The starting design was an 85-residue minibinder that lay with its first strand paired along a strand of its target, the cell shape determination protein CcmA from a Marinimicrobia bacterium. All structures here, and the binding outcomes drawn from them, were computed rather than measured.

Target sequence: MMFQSKNSSGMLTSIISKDVEINGDINISGDILIYGKISGNIQSTGIINTAQGSSVDGDIKAKKIFISGSINGNLDIMNKAIIESTGQLSGNIKAAIITIEEGAHFDGMCNMLKSSNESTVKKITAL

Starting binder: NPPPSARRRRLSLEMSLEDDSRAVARVRLPDGRELTFYALRIEASSSNQRAALDELAQAEQDPARLRRLGAKLLRDFGLEVIGVQ

In silico complex, binder last:
Amino acid sequence: MMFQSKNSSGMLTSIISKDVEINGDINISGDILIYGKISGNIQSTGIINTAQGSSVDGDIKAKKIFISGSINGNLDIMNKAIIESTGQLSGNIKAAIITIEEGAHFDGMCNMLKSSNESTVKKITAL
Amino acid sequence: NPPPSARRRRLSLEMSLEDDSRAVARVRLPDGRELTFYALRIEASSSNQRAALDELAQAEQDPARLRRLGAKLLRDFGLEVIGVQ
């Protein structure tokens, strides 16, 4: 069962509340905010935000990811991956742009990918 | 007006490729200055498990130390620094 909310941009956003624990894979057409715990792989066509205190044990595919919680798994990100100051990642990152804030914990390898043929110049944008 | 605590920005490191062999890394310092590292992509060796950005922040007022620590950190990401601005 998926719960979605809209923001002012018209994009749909799913929210996994703090008390929720999911065992299984998640496929989302759109964005997701994760406050709870997920054991399984996540595939999103949009932006994933993991909140402080959240945990994901599994691999993630997304367009962008903002990490303030804990992730144990590999990331395959089309555009930008940001590990924020409270974020923790054990695993490898593939992304076109990788940003790591002071305080973040990252244990793994980075594999930067070329941008799509739309642009080879990287944009510096965070959500 | 932002609150005074908003002026305590955390240091950040952003990395991206310009092409198959060249990369750019930008270190944004807590005081708002930005250092740009130009690097060659080298073959990624084994794992590099950590970013030690605290050391860079502690060297905020020491340009030579920032350059050395930045180059050392970026080598862990498979980037051999060839210039800094």

Binder L11, L13 and M15 formed backbone hydrogen bonds with target E102, I100 and I98, respectively. From the binder's helices, L53 rested on target I100 and E102, and F77 on target I100, F106 and C110. Binder M15, L17 and L79 gathered around target M112, while binder E14 and D20 made salt bridges to target K80 and K114.

Applied to this binder, S46R was predicted to benefit binding. The loop serine had only grazed target M109, whereas the longer, positive arginine formed a salt bridge with target D107, the likely source of the gain. This variant became the current lead.

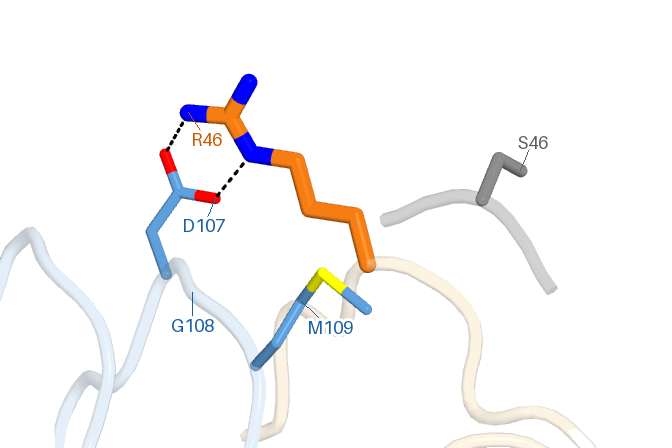
S46R near target D107, G108 and M109, with the old side chain overlaid in gray, the new one in orange and target residues in blue. Only one of the repeated predictions is pictured each time, with dashes for its possible hydrogen bonds; the description keeps to bonds found in a majority of the models.

The R22E+R26M variant was dropped, with far worse predicted binding and no reliable placement on the target. Neither arginine, both on the binder's second strand, had a steady target contact, so the contacts did not explain the loss. An effect on overall charge or folding was possible.

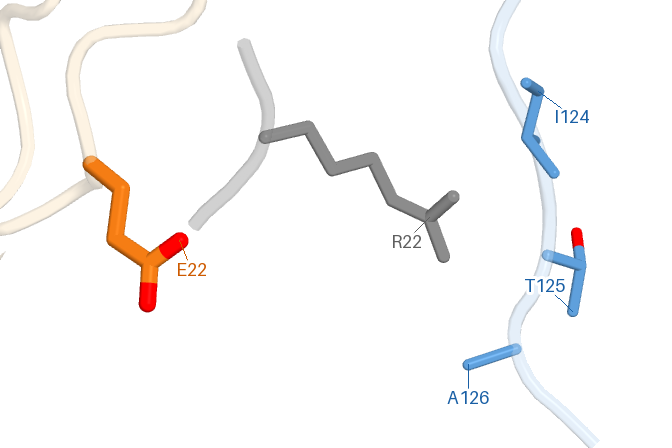
R22E overlaid on the earlier pose, with target I124, T125 and A126.

The binder bearing E14P+R22E was expected to stick far worse than the current lead, and its position became uncertain. Binder E14 had paired with target K80 and touched target I97 and T99. Proline removes that charge and fits strands poorly, but R22E, shared with the previous variant, could also have been responsible.

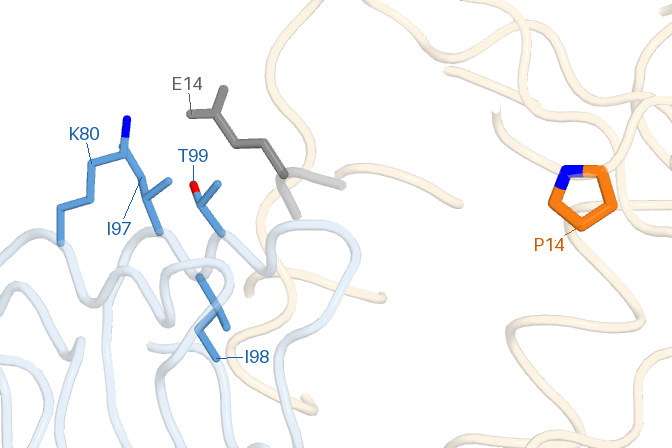
E14P overlaid on the earlier pose, with target K80, I97, I98 and T99.

Y38R+L79A was predicted to be highly detrimental, leaving no dependable model of the complex. Binder L79, on the fourth strand, had leaned on target M112, while Y38, on the third, had no lasting target contact. Alanine may have thinned the hydrophobic cover, or losing the tyrosine may have unsettled the binder's own sheet.

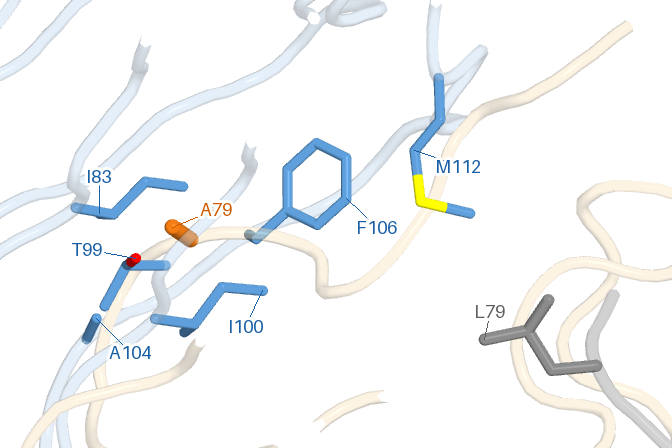
L79A overlaid on the earlier pose, with target I100, F106 and M112.

The M15A+R22K variant was discarded, as modelled binding was far worse and no clear docking emerged. Binder M15 had met target I98 through both backbone and side chain. Alanine can keep the hydrogen bond but offers little packing. Position 22 had changed again, however, this time keeping its charge, so the cause stayed open.

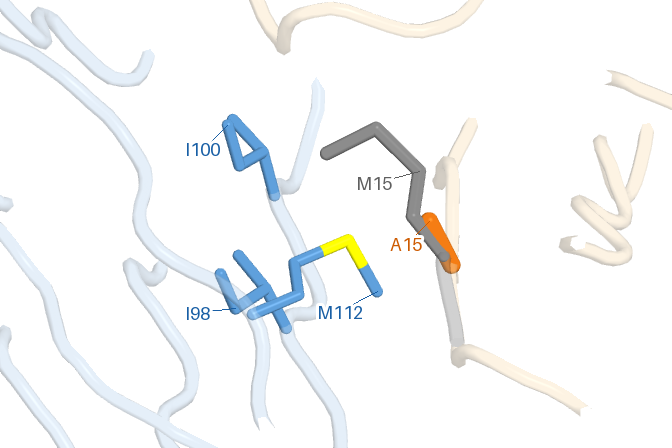
M15A with target I98, I100 and M112.

With R10M+L11M, the binder was predicted to hold far more weakly than the current lead. In the loop before the first strand, position 10 lost its charge and shifted from target S85 to E102, while M11 kept the leucine's hydrogen bonds and packing with target E102. These modest differences did not account for so large a loss.

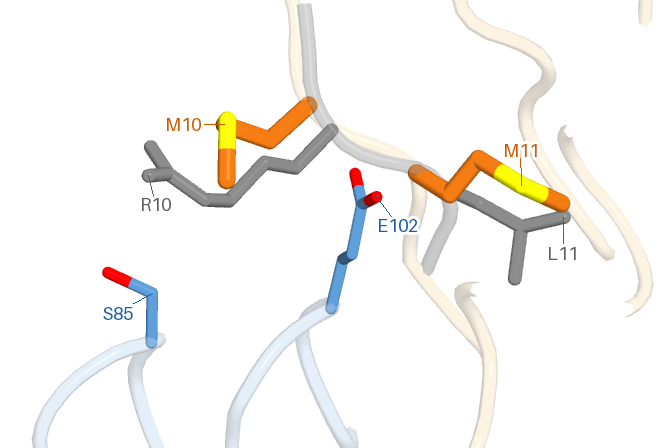
R10M+L11M with target S85 and E102.

Applied to the current lead, L13I+S47V was predicted to help binding, and both substitutions were carried forward. Binder I13 preserved the backbone bond to target I100. V47 kept the loop's backbone bond to target G108 and added packing against target F106, and binder R46 settled onto target G108. Valine plausibly suited the aromatic neighbor better than serine, and isoleucine favors strands, but their contributions were not separated.

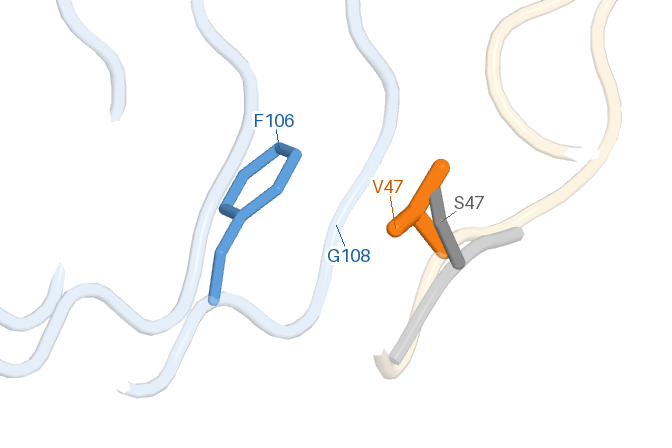
S47V with target F106 and G108.

The L17G+R46H variant was a drop, with weaker predicted binding. Binder L17 had rested on target M112 and L113, which glycine hardly reached. H46 offered target D107 a hydrogen bond in place of a salt bridge. Binder E14 also lost its hydrogen bond to target T99, and S16 its packing on target I97, suggesting a looser first strand.

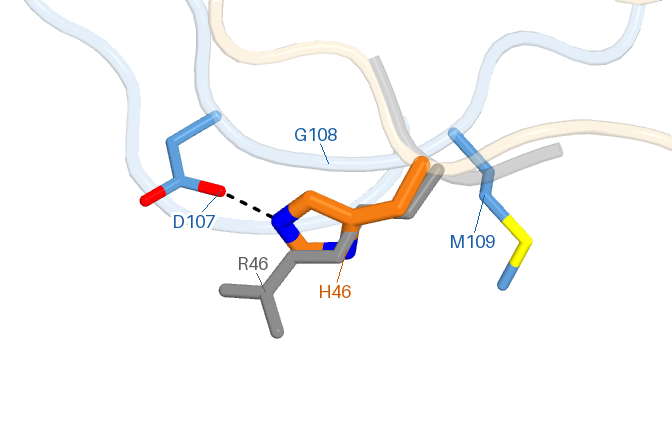
R46H with target D107, G108 and M109.

The binder bearing S12N+L17Y was computed to stick far worse than the current lead and could not be placed with confidence. On its first strand, S12 had touched target E101, and L17 target M112 and L113. Tyrosine may have been too bulky there, and asparagine is a poor strand former, so either could have disturbed the pairing.

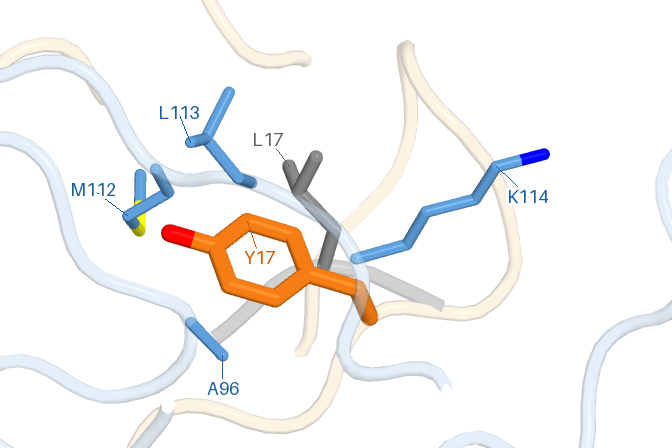
L17Y overlaid on the earlier pose, with target A96, M112, L113 and K114.

R46K+L53F was predicted to harm binding severely. Lysine retained the salt bridge to target D107, and phenylalanine, on the first helix, still lay against target I100, E101 and E102. However, the backbone bond between binder Q49 and target F106 disappeared, perhaps because the larger ring displaced the helix.

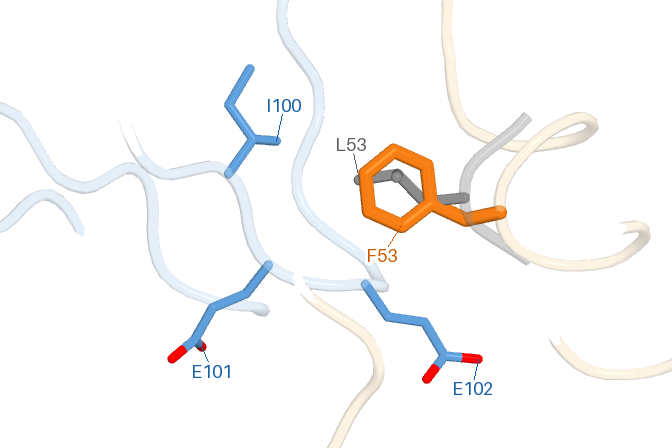
L53F with target I100, E101 and E102.

The E18S+Q49D variant was set aside, with far poorer predicted binding and no trustworthy arrangement of the chains. Binder E18 had only brushed target V121, whereas Q49 had hydrogen-bonded to the backbone of target A104 and F106. A charged aspartate may have been costly so close to the target's backbone, though E18S could not be excluded.

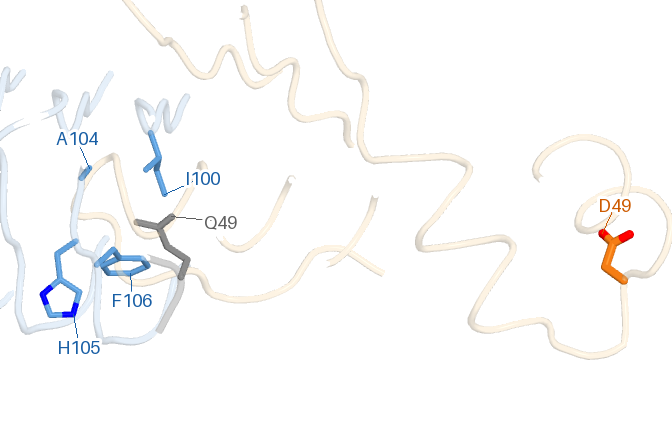
Q49D overlaid on the earlier pose, with target A104, H105 and F106.

The binder bearing R10V+S45H was expected to stick about as well as the current lead, which stayed in place. V10 touched target E101 instead of S85 and E102, H45 remained peripheral like the loop serine before it, and binder R50 gained a hydrogen bond to target H105. Arginine thus seemed dispensable at position 10, at least in this combination.

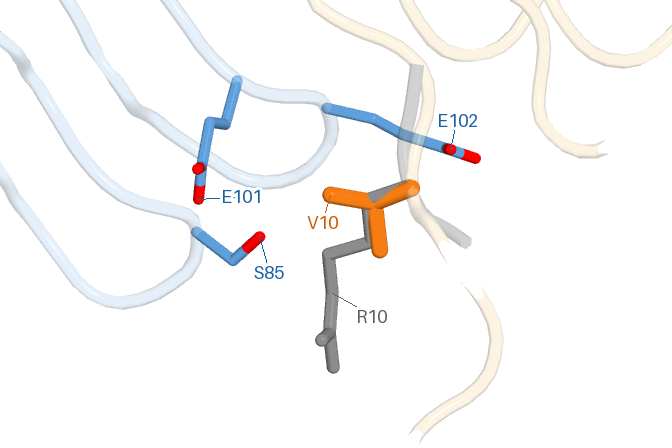
R10V with target S85, E101 and E102.

Applied to the current lead, I13L+L53E was predicted to be strongly detrimental. The restored L13 kept its backbone bond to target I100, but E53 only skimmed target I100 through G103, giving up the leucine's packing. Glutamate was probably a poor match for a hydrophobic side chain beside two acids, although the reversion may also have contributed.

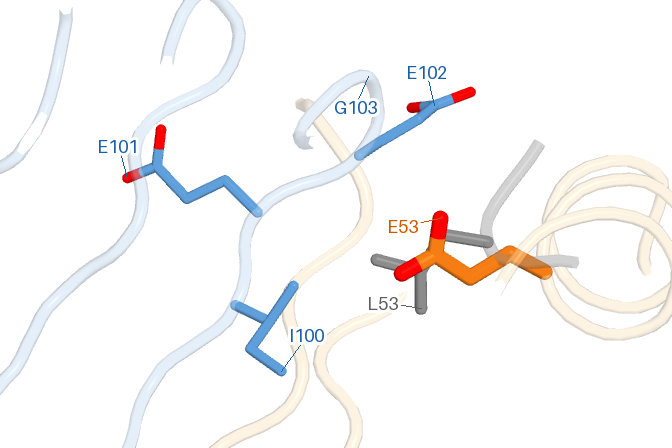
L53E with target I100, E101, E102 and G103.

The S16A+Q49A variant was a keeper, predicted to bind better, and became the current lead. A16 made less contact with target I97 than serine had. A49 gave up the side-chain hydrogen bond to target A104 but kept the backbone bond to target F106. Meanwhile, binder R50 gained packing and a hydrogen bond at target G103, and binder D20 packed against target K114. The alanines may have let neighboring residues seat more closely.

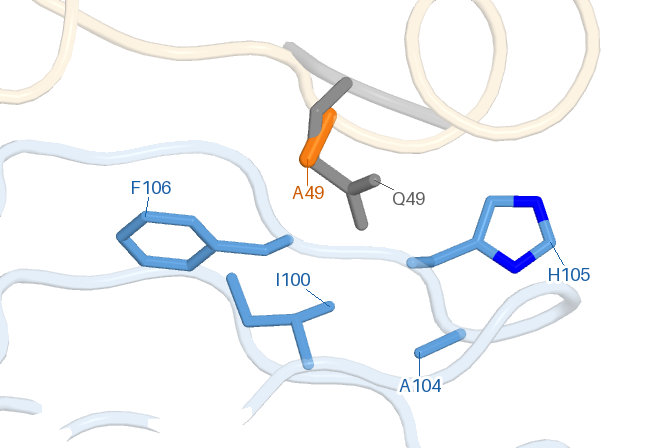
Q49A with target I100, A104, H105 and F106.

With I13L+G83S, the binder was modelled as sticking far worse than the current lead, with no settled position. Binder I13 had paired with target I100, while G83, on the fourth strand, had no regular target contact. A second large loss involving I13L hinted that isoleucine mattered, but the starting design had docked with leucine, and replacing the glycine could have strained the fold.

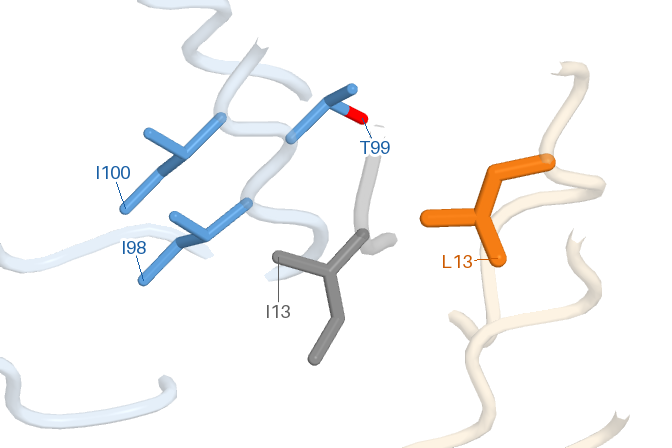
I13L overlaid on the earlier pose, with target I98, T99 and I100.

E14D+R50Q was predicted to weaken binding and was not kept. The shorter D14 hydrogen-bonded to target T99 but lost the salt bridge to target K80 and the packing on target I97 and T99. In the first helix, Q50 kept a hydrogen bond to target H105 while losing the packing there and the contacts with target G103. Reach appeared to matter at one or both positions.

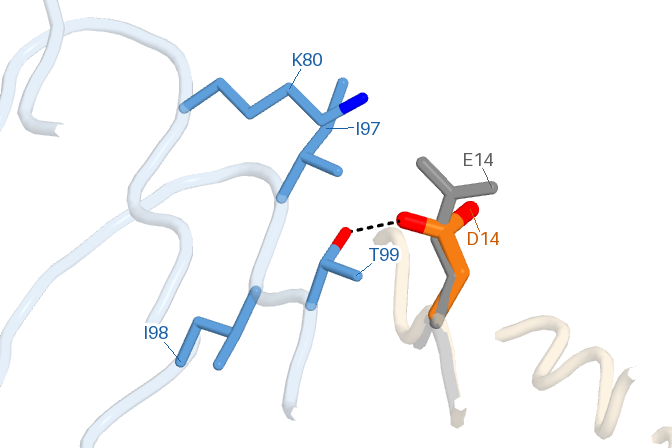
E14D with target K80, I97, I98 and T99.

The S12V+D54E variant was kept, with better predicted binding. V12 lay against target E101 as serine had, and binder I13 now packed against target I100. In the first helix, D54 had sat close to the like charge of target E102, which E54 only brushed. Binder R10 gained contact with target E101, and R50 moved from target G103 to A104. A firmer strand, reduced repulsion or both could have explained the gain.

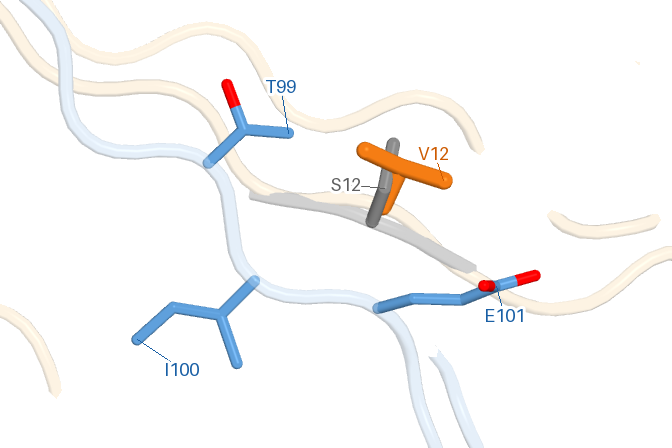
S12V with target T99, I100 and E101, the old binder overlaid on the new pose.

That variant was the best overall. It carried S12V+L13I+S16A+S46R+S47V+Q49A+D54E and was predicted to bind far better than the starting design, through a confidently modelled interface.

Final binder: NPPPSARRRRLVIEMALEDDSRAVARVRLPDGRELTFYALRIEASRVNARAALEELAQAEQDPARLRRLGAKLLRDFGLEVIGVQ

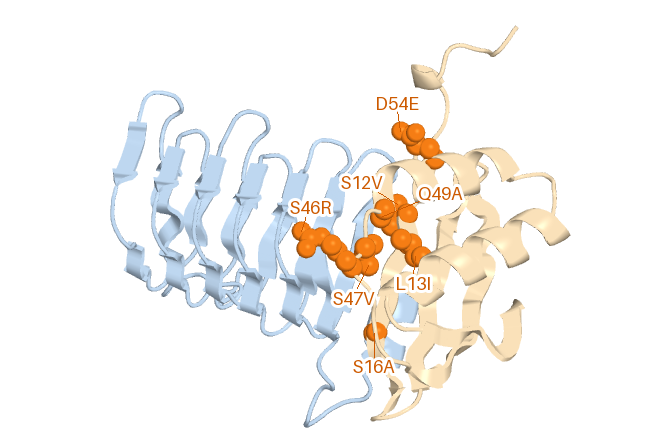
The final complex, with the target in pale blue, the binder in pale orange and side chains that differ from the start as orange spheres.

The predictions favored a binder that gripped the target's backbone in two places: binder positions 11, 13 and 15 against target E102, I100 and I98, and binder positions 47 and 49 against target G108 and F106. The preferred design had beta-branched side chains at 12, 13 and 47 and alanines at 16 and 49. Its hydrophobic M15, L17, L53, F77 and L79 covered target I98, I100, F106, C110 and M112. Around these, binder E14, D20 and R46 met opposite charges on target K80, K114 and D107. Only R46 was tested alone, so the other preferences rested on contacts and paired substitutions.

The predictions disfavored variants that put proline or glycine in the pairing strand, trimmed the hydrophobic side chains at binder positions 15, 17 or 79, placed aromatic rings at 17 or 53, or introduced acids at 49 or 53. They also went against variants that shortened the charged side chains at 14, 46 or 50, restored leucine at 13, or replaced binder R22, even though that arginine had no steady contact with the target.